Varying an antibody Fv against a bacterial DUF4911 protein

The target, a DUF4911 domain-containing protein: MEKTKRFIMSREGIGFFKAILESYEEVALLTVLDGKRGDIQVIFPVCFEETVDGIIADMARFGIAFQEVADV

The starting Fv: VH: QVQLQQSGAELVKPGASVKISCKASGYTLTDYDMNWVKQRPGKGLEWIGQILRVFDFVNYNGKFKGKATLTADKSSSTAYMQFSSLTSEDSAVYFCARPTERSPYAMDYWGQGTTLTVSS VL: DIQMTQTTSSLSASLGDRVSISCRASQDINKRLNWYQQKPDGTVKLLIHYASNLASGVPSRFSGSGFGTDYSLTITNLEQEDIATYFCQQYGYEADTFGAGTKLEIK

In silico complex, binder last:
Amino acid sequence: MEKTKRFIMSREGIGFFKAILESYEEVALLTVLDGKRGDIQVIFPVCFEETVDGIIADMARFGIAFQEVADV
Amino acid sequence: QVQLQQSGAELVKPGASVKISCKASGYTLTDYDMNWVKQRPGKGLEWIGQILRVFDFVNYNGKFKGKATLTADKSSSTAYMQFSSLTSEDSAVYFCARPTERSPYAMDYWGQGTTLTVSS
Amino acid sequence: DIQMTQTTSSLSASLGDRVSISCRASQDINKRLNWYQQKPDGTVKLLIHYASNLASGVPSRFSGSGFGTDYSLTITNLEQEDIATYFCQQYGYEADTFGAGTKLEIK
Repeated sequence: MEKTKRFIMSREGIGFFKAILESYEEVALLTVLDGKRGDIQVIFPVCFEETVDGIIADMARFGIAFQEVADV
Repeated sequence: QVQLQQSGAELVKPGASVKISCKASGYTLTDYDMNWVKQRPGKGLEWIGQILRVFDFVNYNGKFKGKATLTADKSSSTAYMQFSSLTSEDSAVYFCARPTERSPYAMDYWGQGTTLTVSS
Repeated sequence: DIQMTQTTSSLSASLGDRVSISCRASQDINKRLNWYQQKPDGTVKLLIHYASNLASGVPSRFSGSGFGTDYSLTITNLEQEDIATYFCQQYGYEADTFGAGTKLEIK
């Protein structure tokens, strides 16, 4: 079973998020839905939810501006 | 088997600097984040910060920013924490701790602790 | 910073008992909470991560629960080796913070 989270974030934030996600071998897939708006989607197995949530916490601690938006 | 071996006890004077080491064995140092924790008697535990497995990224507790510096040396499999401008408030036991593979903040393996005493 | 309160500083129980240790956060921490055991010799062991996930090698008589601001660690069939101090830890905000600890004694 997979979960999806969707965010609006800066290009710098996308780069940081991608770098951290990639350090956790295949824990999630990041897809850029609209690069001009910073609209991204992160897809991950439910068993990696704790890991992905921890990386989101890293984003906040580094002061990266982002907003989680509703997933449809 | 995973083991974190910390450097020995330190006795230093106020104003000095100290560098505490944490040698990792049983895994590749750069595959996991490394955390540092302070424990004073009767004061509980304080998180100092972490150096992420992506070495360009270090999170500090704001209370310790500018006081502590976290680094790691892949070739020696050793993480370091350096303190500057020591005061008696820095006297404590300091731990390095490694997270689990799936939980970046759940510290699964801890070093034995390093006692730092700052005495005038 | 988020304050973590463990209202019980010391707890005394008998072998075989069931005990619960409480931890309350000053704001919603969204299950970003771990439990640790510190033995009298100072060694630290992770028990529970992400509020309710049992860490590898930890007996199933340990369990964690909670959401929002209120969390607990439950130990069933209390054994002599459970003499320790138990700390909760929240993470993922400005800084990790720990509860002051609950010391468990076996009478």

The site is mostly helical. It offers nonpolar side chains (Phe16, Ile20, Tyr24, Phe48, Phe62) and a charged stretch (Glu50, Asp53, Asp58, Arg61) surrounding little Gly54. Target residues carry no prefix, while H: and L: mark the binder's heavy and light chains, numbered sequentially rather than by an antibody scheme. All structures and outcomes here are computed, not measured. Each variant is compared with the template, the best design so far.

1. Which binds more strongly, H:p.Phe57Leu or the template? Prediction: neither; they look equivalent. In CDR-H2, leucine rests against Phe16 and Phe62 just as phenylalanine does, suggesting that this patch needs a hydrophobic partner but not necessarily a ring. The template stays.

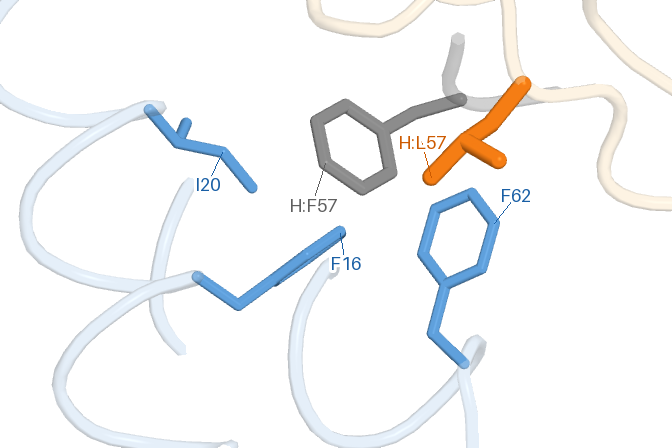
H:p.Phe57Leu beside Phe16, Ile20 and Phe62, with the old side chain gray, the new one orange and target residues blue. These views use one predicted model apiece and draw its polar contacts as dashes; the text follows the consensus of the predictions, so the two can differ.

2. Is a colleague right that combining H:p.Tyr105Asp, L:p.Arg32Lys and L:p.Tyr50Met weakens binding? Prediction: yes, greatly. In the template, H:Tyr105 lies along Gly54, Ala57 and Arg61 and hydrogen-bonds to Asp58, L:Arg32 forms a salt bridge with Asp53, and L:Tyr50 covers Glu50 and Asp53. The variant cannot be placed reliably. An aspartate facing Asp58 may be repelled, but the substitutions cannot be judged separately.

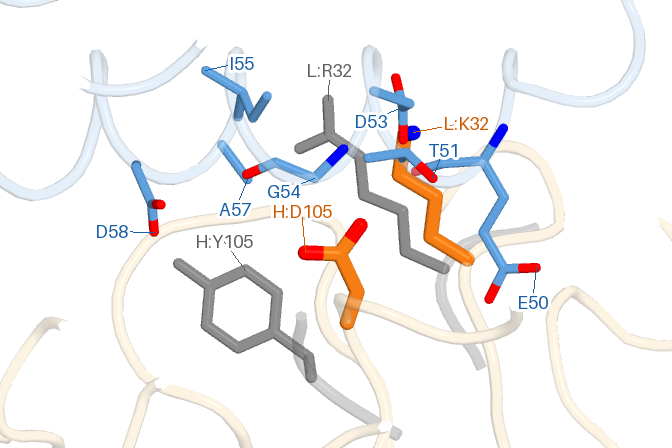
H:p.Tyr105Asp and L:p.Arg32Lys, laid onto the template's pose, near Asp53, Gly54, Ala57 and Asp58.

3. What are H:p.Ser103Leu, H:p.Pro104Gln and L:p.Arg32Ile together likely to do to binding? Prediction: diminish it. The original serine hydrogen-bonds to Glu50, the proline sits on Gly54, and the arginine pairs with Asp53. Leucine and isoleucine cannot supply those polar interactions, which may matter, though this variant's position is too uncertain to read new contacts.

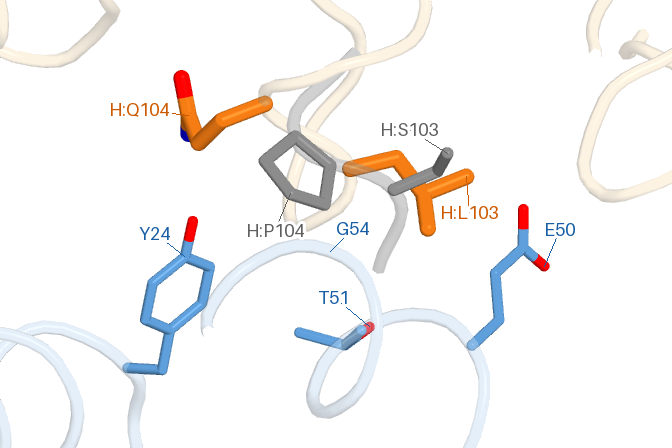
H:p.Pro104Gln and H:p.Ser103Leu with Tyr24, Glu50, Thr51 and Gly54.

4. How does H:p.Arg102Tyr rank against the template? Prediction: the template binds far more strongly. This CDR-H3 arginine leans on Phe48 and uses its backbone to hydrogen-bond with Thr51. With tyrosine, no dependable binding arrangement emerges, so the contacts leave the loss unexplained. Arginine stays.

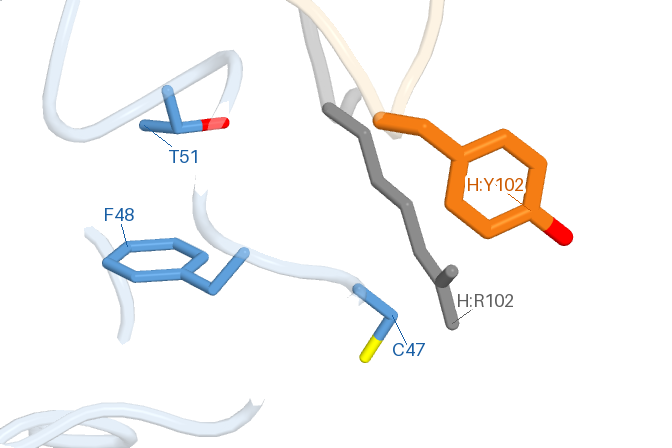
H:p.Arg102Tyr near Cys47, Phe48 and Thr51.

5. Does H:p.Tyr105His bind more poorly, as a colleague thinks? Prediction: no, it binds more strongly. Histidine gives up tyrosine's close fit with Gly54 and Ala57, but keeps a hydrogen bond to Asp58 and adds one to Arg61. Its neighbor H:Pro104 now reaches Tyr24. A smaller ring able to donate and accept hydrogen bonds plausibly suits this charged spot. This becomes the template.

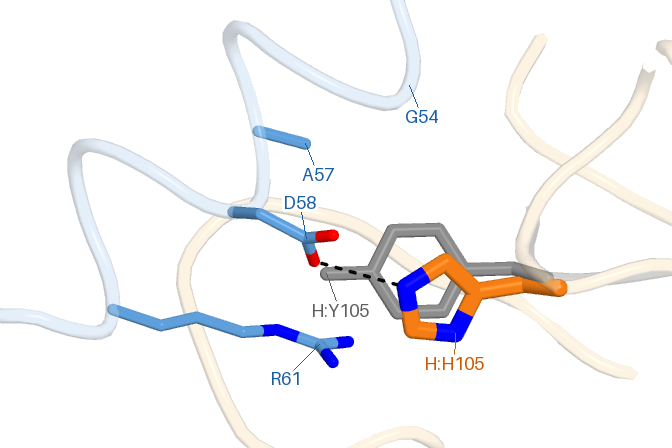
H:p.Tyr105His with Gly54, Ala57, Asp58 and Arg61.

6. What is H:p.Pro104Ile likely to do? Prediction: enhance binding. Isoleucine retains proline's contacts with Tyr24 and Gly54 and extends to Ile55. The added hydrophobic contact apparently outweighs what is lost: hydrogen bonds from H:His105 to Arg61 and from H:Arg102 to the Glu25 backbone, plus some contact between L:Arg32 and Asp53. Isoleucine is carried forward.

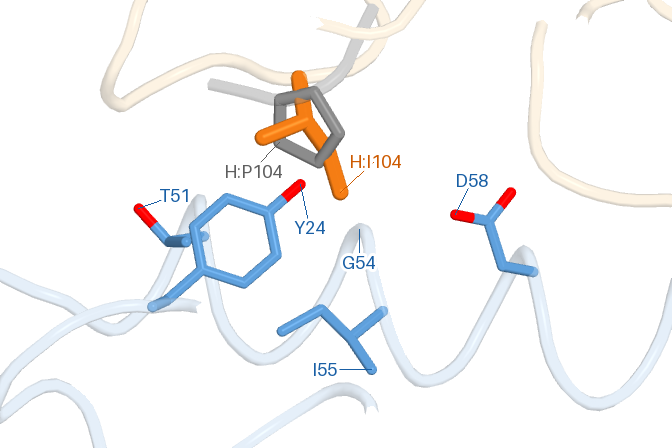
H:p.Pro104Ile among Tyr24, Gly54 and Ile55.

7. Which is the stronger binder, H:p.Phe55Trp or the template? Prediction: they look alike. Neither ring at this CDR-H2 position makes lasting contact with the target, so the extra bulk seems to go unused. Phenylalanine stays.

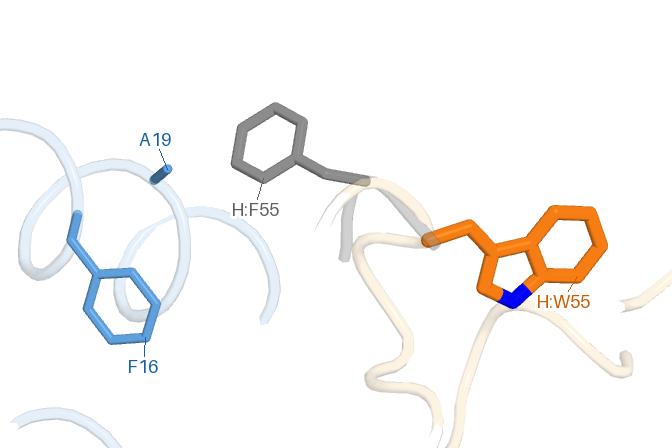
H:p.Phe55Trp with Phe16 and Ala19.

8. A colleague expects H:p.Arg53Ala to bind more poorly; is that so? Prediction: yes. This CDR-H2 arginine hydrogen-bonds to the Ser23 backbone and lies against Tyr24. Alanine does neither, and H:Arg102 also loses Phe48. The long side chain probably helps secure this edge of the site, and it is retained.

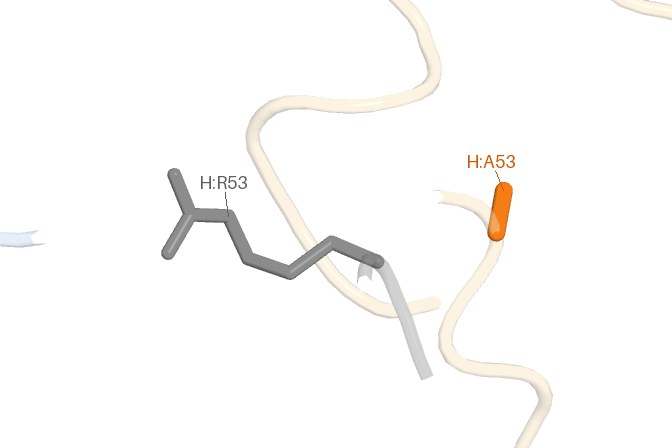
H:p.Arg53Ala, with the old binder laid onto the new pose and no target residue close enough to draw.

9. What is the likely effect of combining H:p.Arg102Tyr, H:p.Ser103Ala and L:p.Tyr91Trp? Prediction: stronger binding. H:Tyr102 keeps the Phe48 contact and the backbone hydrogen bond to Thr51, and adds Val27. H:Ala103 still touches Glu50, without serine's hydrogen bond. In CDR-L3, L:Trp91 spreads across Asp53, Gly54 and Ala57, where tyrosine only grazed the target. L:Tyr50 gains a hydrogen bond to Asp53, and L:Arg32 shifts from Ala57 toward Asp53. Broader coverage may explain the gain, but no single substitution can claim it. Since H:p.Arg102Tyr alone fares badly in variant 4, its effect seems to depend on its surroundings, now including H:Ile104 and H:His105. All three enter the template.

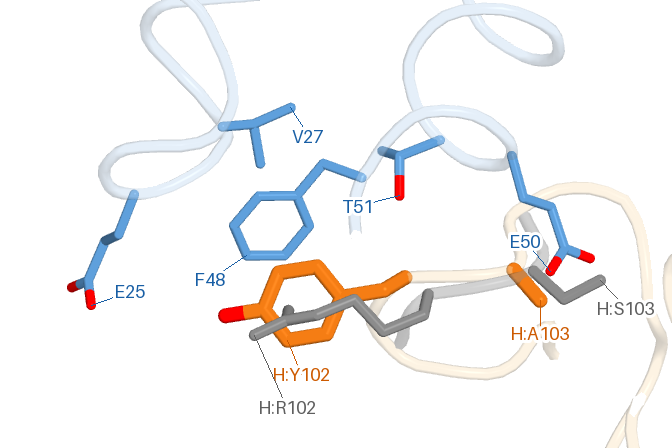
H:p.Arg102Tyr and H:p.Ser103Ala with Val27, Phe48, Glu50 and Thr51.

10. How does the combination of H:p.Val54Asn, H:p.Ala103Leu and L:p.Tyr50Phe rank against the template? Prediction: the template is much stronger. Polar asparagine abandons valine's contact with Ile20, and phenylalanine, lacking the hydroxyl, loses Asp53. Leucine still meets Glu50. Elsewhere, H:Arg53 loses its Ser23 hydrogen bond and L:Trp91 leaves Ala57. Any of these could contribute, and nothing is kept.

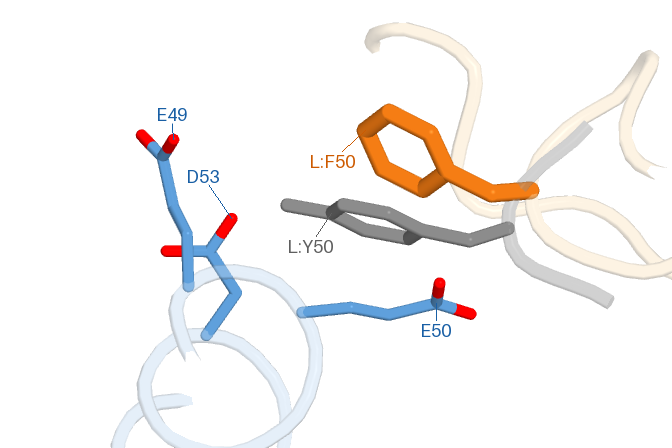
L:p.Tyr50Phe beside Glu49, Glu50 and Asp53.

11. Is a colleague right to think H:p.Tyr32His weakens binding? Prediction: no, binding is comparable. Neither residue in CDR-H1 consistently reaches the target. H:Gln50 gains a hydrogen bond to Asp58 while H:Arg53 loses its bond to Ser23, hinting that this bond alone is not the whole of the arginine's value. The template stays.

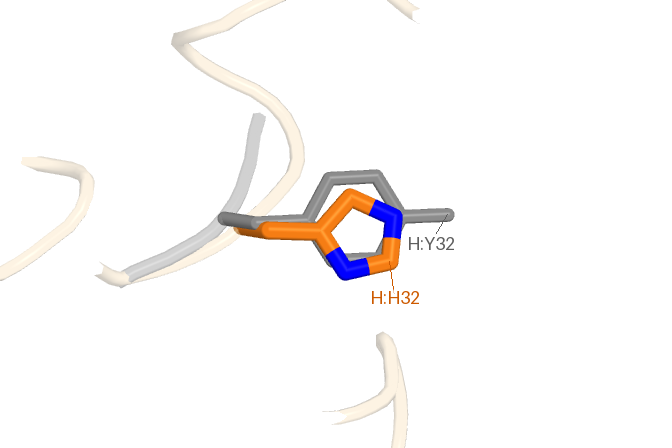
H:p.Tyr32His, with no target residue near enough to draw.

12. What are H:p.Arg53Phe, L:p.Arg32Ser and L:p.Asn53Tyr likely to do together? Prediction: diminish binding sharply. The arginines' replacements both disengage, giving up Ser23, Tyr24 and the Asp53 salt bridge, while L:Tyr53 only brushes Glu50, as asparagine does. H:Tyr102 also loses Val27 and Phe48, and H:Phe57 loses Phe16. The result agrees with variant 8, though blame cannot be apportioned.

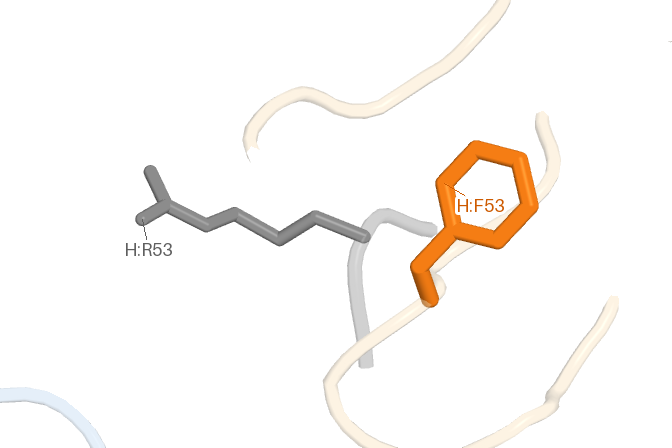
H:p.Arg53Phe, with the old binder laid onto the new pose and no target residue within drawing range.

13. Which binds more strongly, H:p.Phe55Tyr or the template? Prediction: neither has the edge. Like phenylalanine and tryptophan, tyrosine finds no steady partner here, so its hydroxyl appears to add nothing. The template is unchanged.

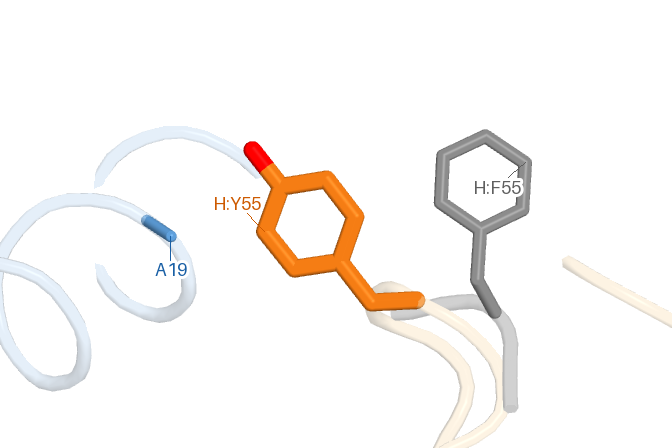
H:p.Phe55Tyr near Ala19.

14. Does H:p.Asn59Asp bind more poorly, as a colleague suspects? Prediction: no, about equally. Aspartate preserves the CDR-H2 contacts with Arg61 and Phe62 and adds a salt bridge to Arg61, but it also sits close to Asp58. Attraction and repulsion may cancel. Meanwhile, H:Gln50 switches its hydrogen bond from Arg61 to Asp58. Asparagine stays.

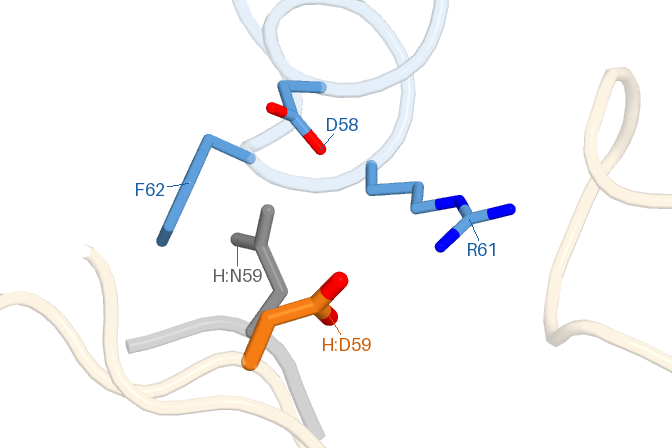
H:p.Asn59Asp with Asp58, Arg61 and Phe62.

15. What is the likely effect of H:p.Val58Ile, H:p.His105Ser and L:p.Trp91Tyr together? Prediction: weaker binding. Isoleucine, like valine, only skims Phe62. Serine loses the hydrogen bonds that histidine makes in this template to Asp58 and the Gly54 backbone, and L:Tyr91 keeps only Ala57 of tryptophan's partners. H:Tyr102 loses Val27 and H:Ala103 loses Glu50. Shrinking both side chains around Gly54 plausibly loosens the fit, although neither change is isolated. The template stays.

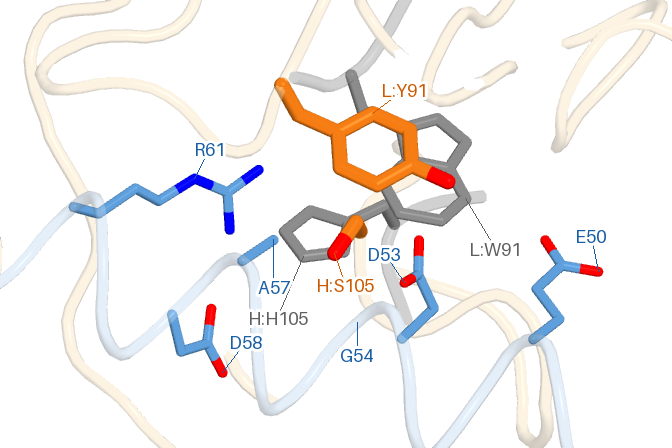
L:p.Trp91Tyr and H:p.His105Ser with Asp53, Gly54, Ala57 and Asp58.

16. How does L:p.Tyr93Phe rank against the template? Prediction: they look equivalent. This CDR-L3 tyrosine has no persistent contact in the template. Phenylalanine hydrogen-bonds to Arg61 through its backbone, as tyrosine does in the starting Fv, so the hydroxyl seems unimportant. The substitution is not kept.

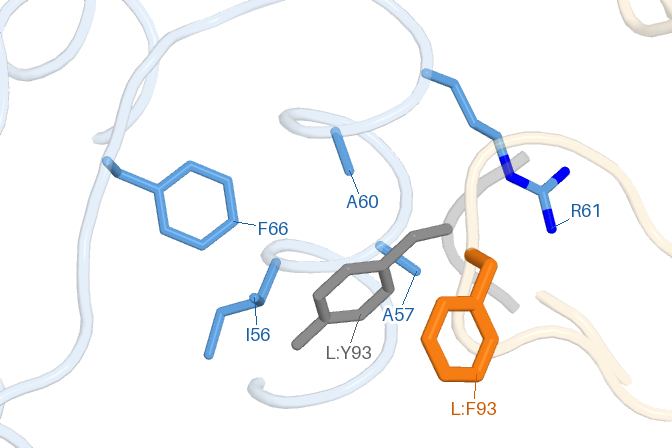
L:p.Tyr93Phe near Ala57, Ala60 and Arg61.

The best design is variant 9, carrying H:p.Arg102Tyr, H:p.Ser103Ala, H:p.Pro104Ile, H:p.Tyr105His and L:p.Tyr91Trp. It is predicted to bind far more strongly than the starting Fv, with a confidently modelled interface.

Its sequence: VH: QVQLQQSGAELVKPGASVKISCKASGYTLTDYDMNWVKQRPGKGLEWIGQILRVFDFVNYNGKFKGKATLTADKSSSTAYMQFSSLTSEDSAVYFCARPTEYAIHAMDYWGQGTTLTVSS VL: DIQMTQTTSSLSASLGDRVSISCRASQDINKRLNWYQQKPDGTVKLLIHYASNLASGVPSRFSGSGFGTDYSLTITNLEQEDIATYFCQQWGYEADTFGAGTKLEIK

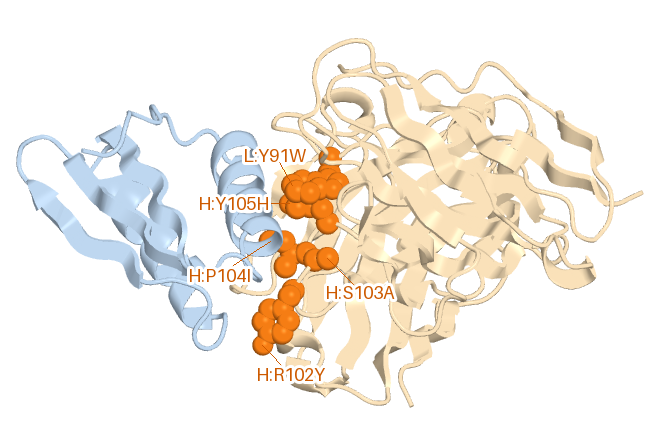
The final complex, with the target pale blue, the binder pale orange and side chains that differ from the start as orange spheres.

So what does this target want? The predictions favor a close fit around Gly54, with the clearest evidence for hydrophobic isoleucine at H:104, reaching Ile55, and hydrogen-bonding histidine at H:105, facing Asp58. Tryptophan at L:91, alanine at H:103 and tyrosine at H:102, against Val27 and Phe48, are supported only as a group. Along the other helical patch, the predictions favor arginine at H:53 for Ser23 and Tyr24, while H:57 accepts phenylalanine or leucine against Phe16 and Phe62.

The best design also keeps H:Val54 on Ile20 and gives the target's charges suitable partners: L:Arg32 and L:Tyr50 for Asp53, L:His49 for Glu50, and L:Asp96 for Arg61. None of these is tested alone, but every variant replacing H:Val54, L:Arg32 or L:Tyr50 is predicted to be weaker.

The predictions argue against shortening H:Arg53 or introducing H:Tyr102 alone into the starting loop and, more tentatively, against leucine at H:103 and aspartate or serine at H:105. Aspartate at H:59, close to Asp58, brings no expected gain, and neither do the ring swaps tried at H:32, H:55 and L:93.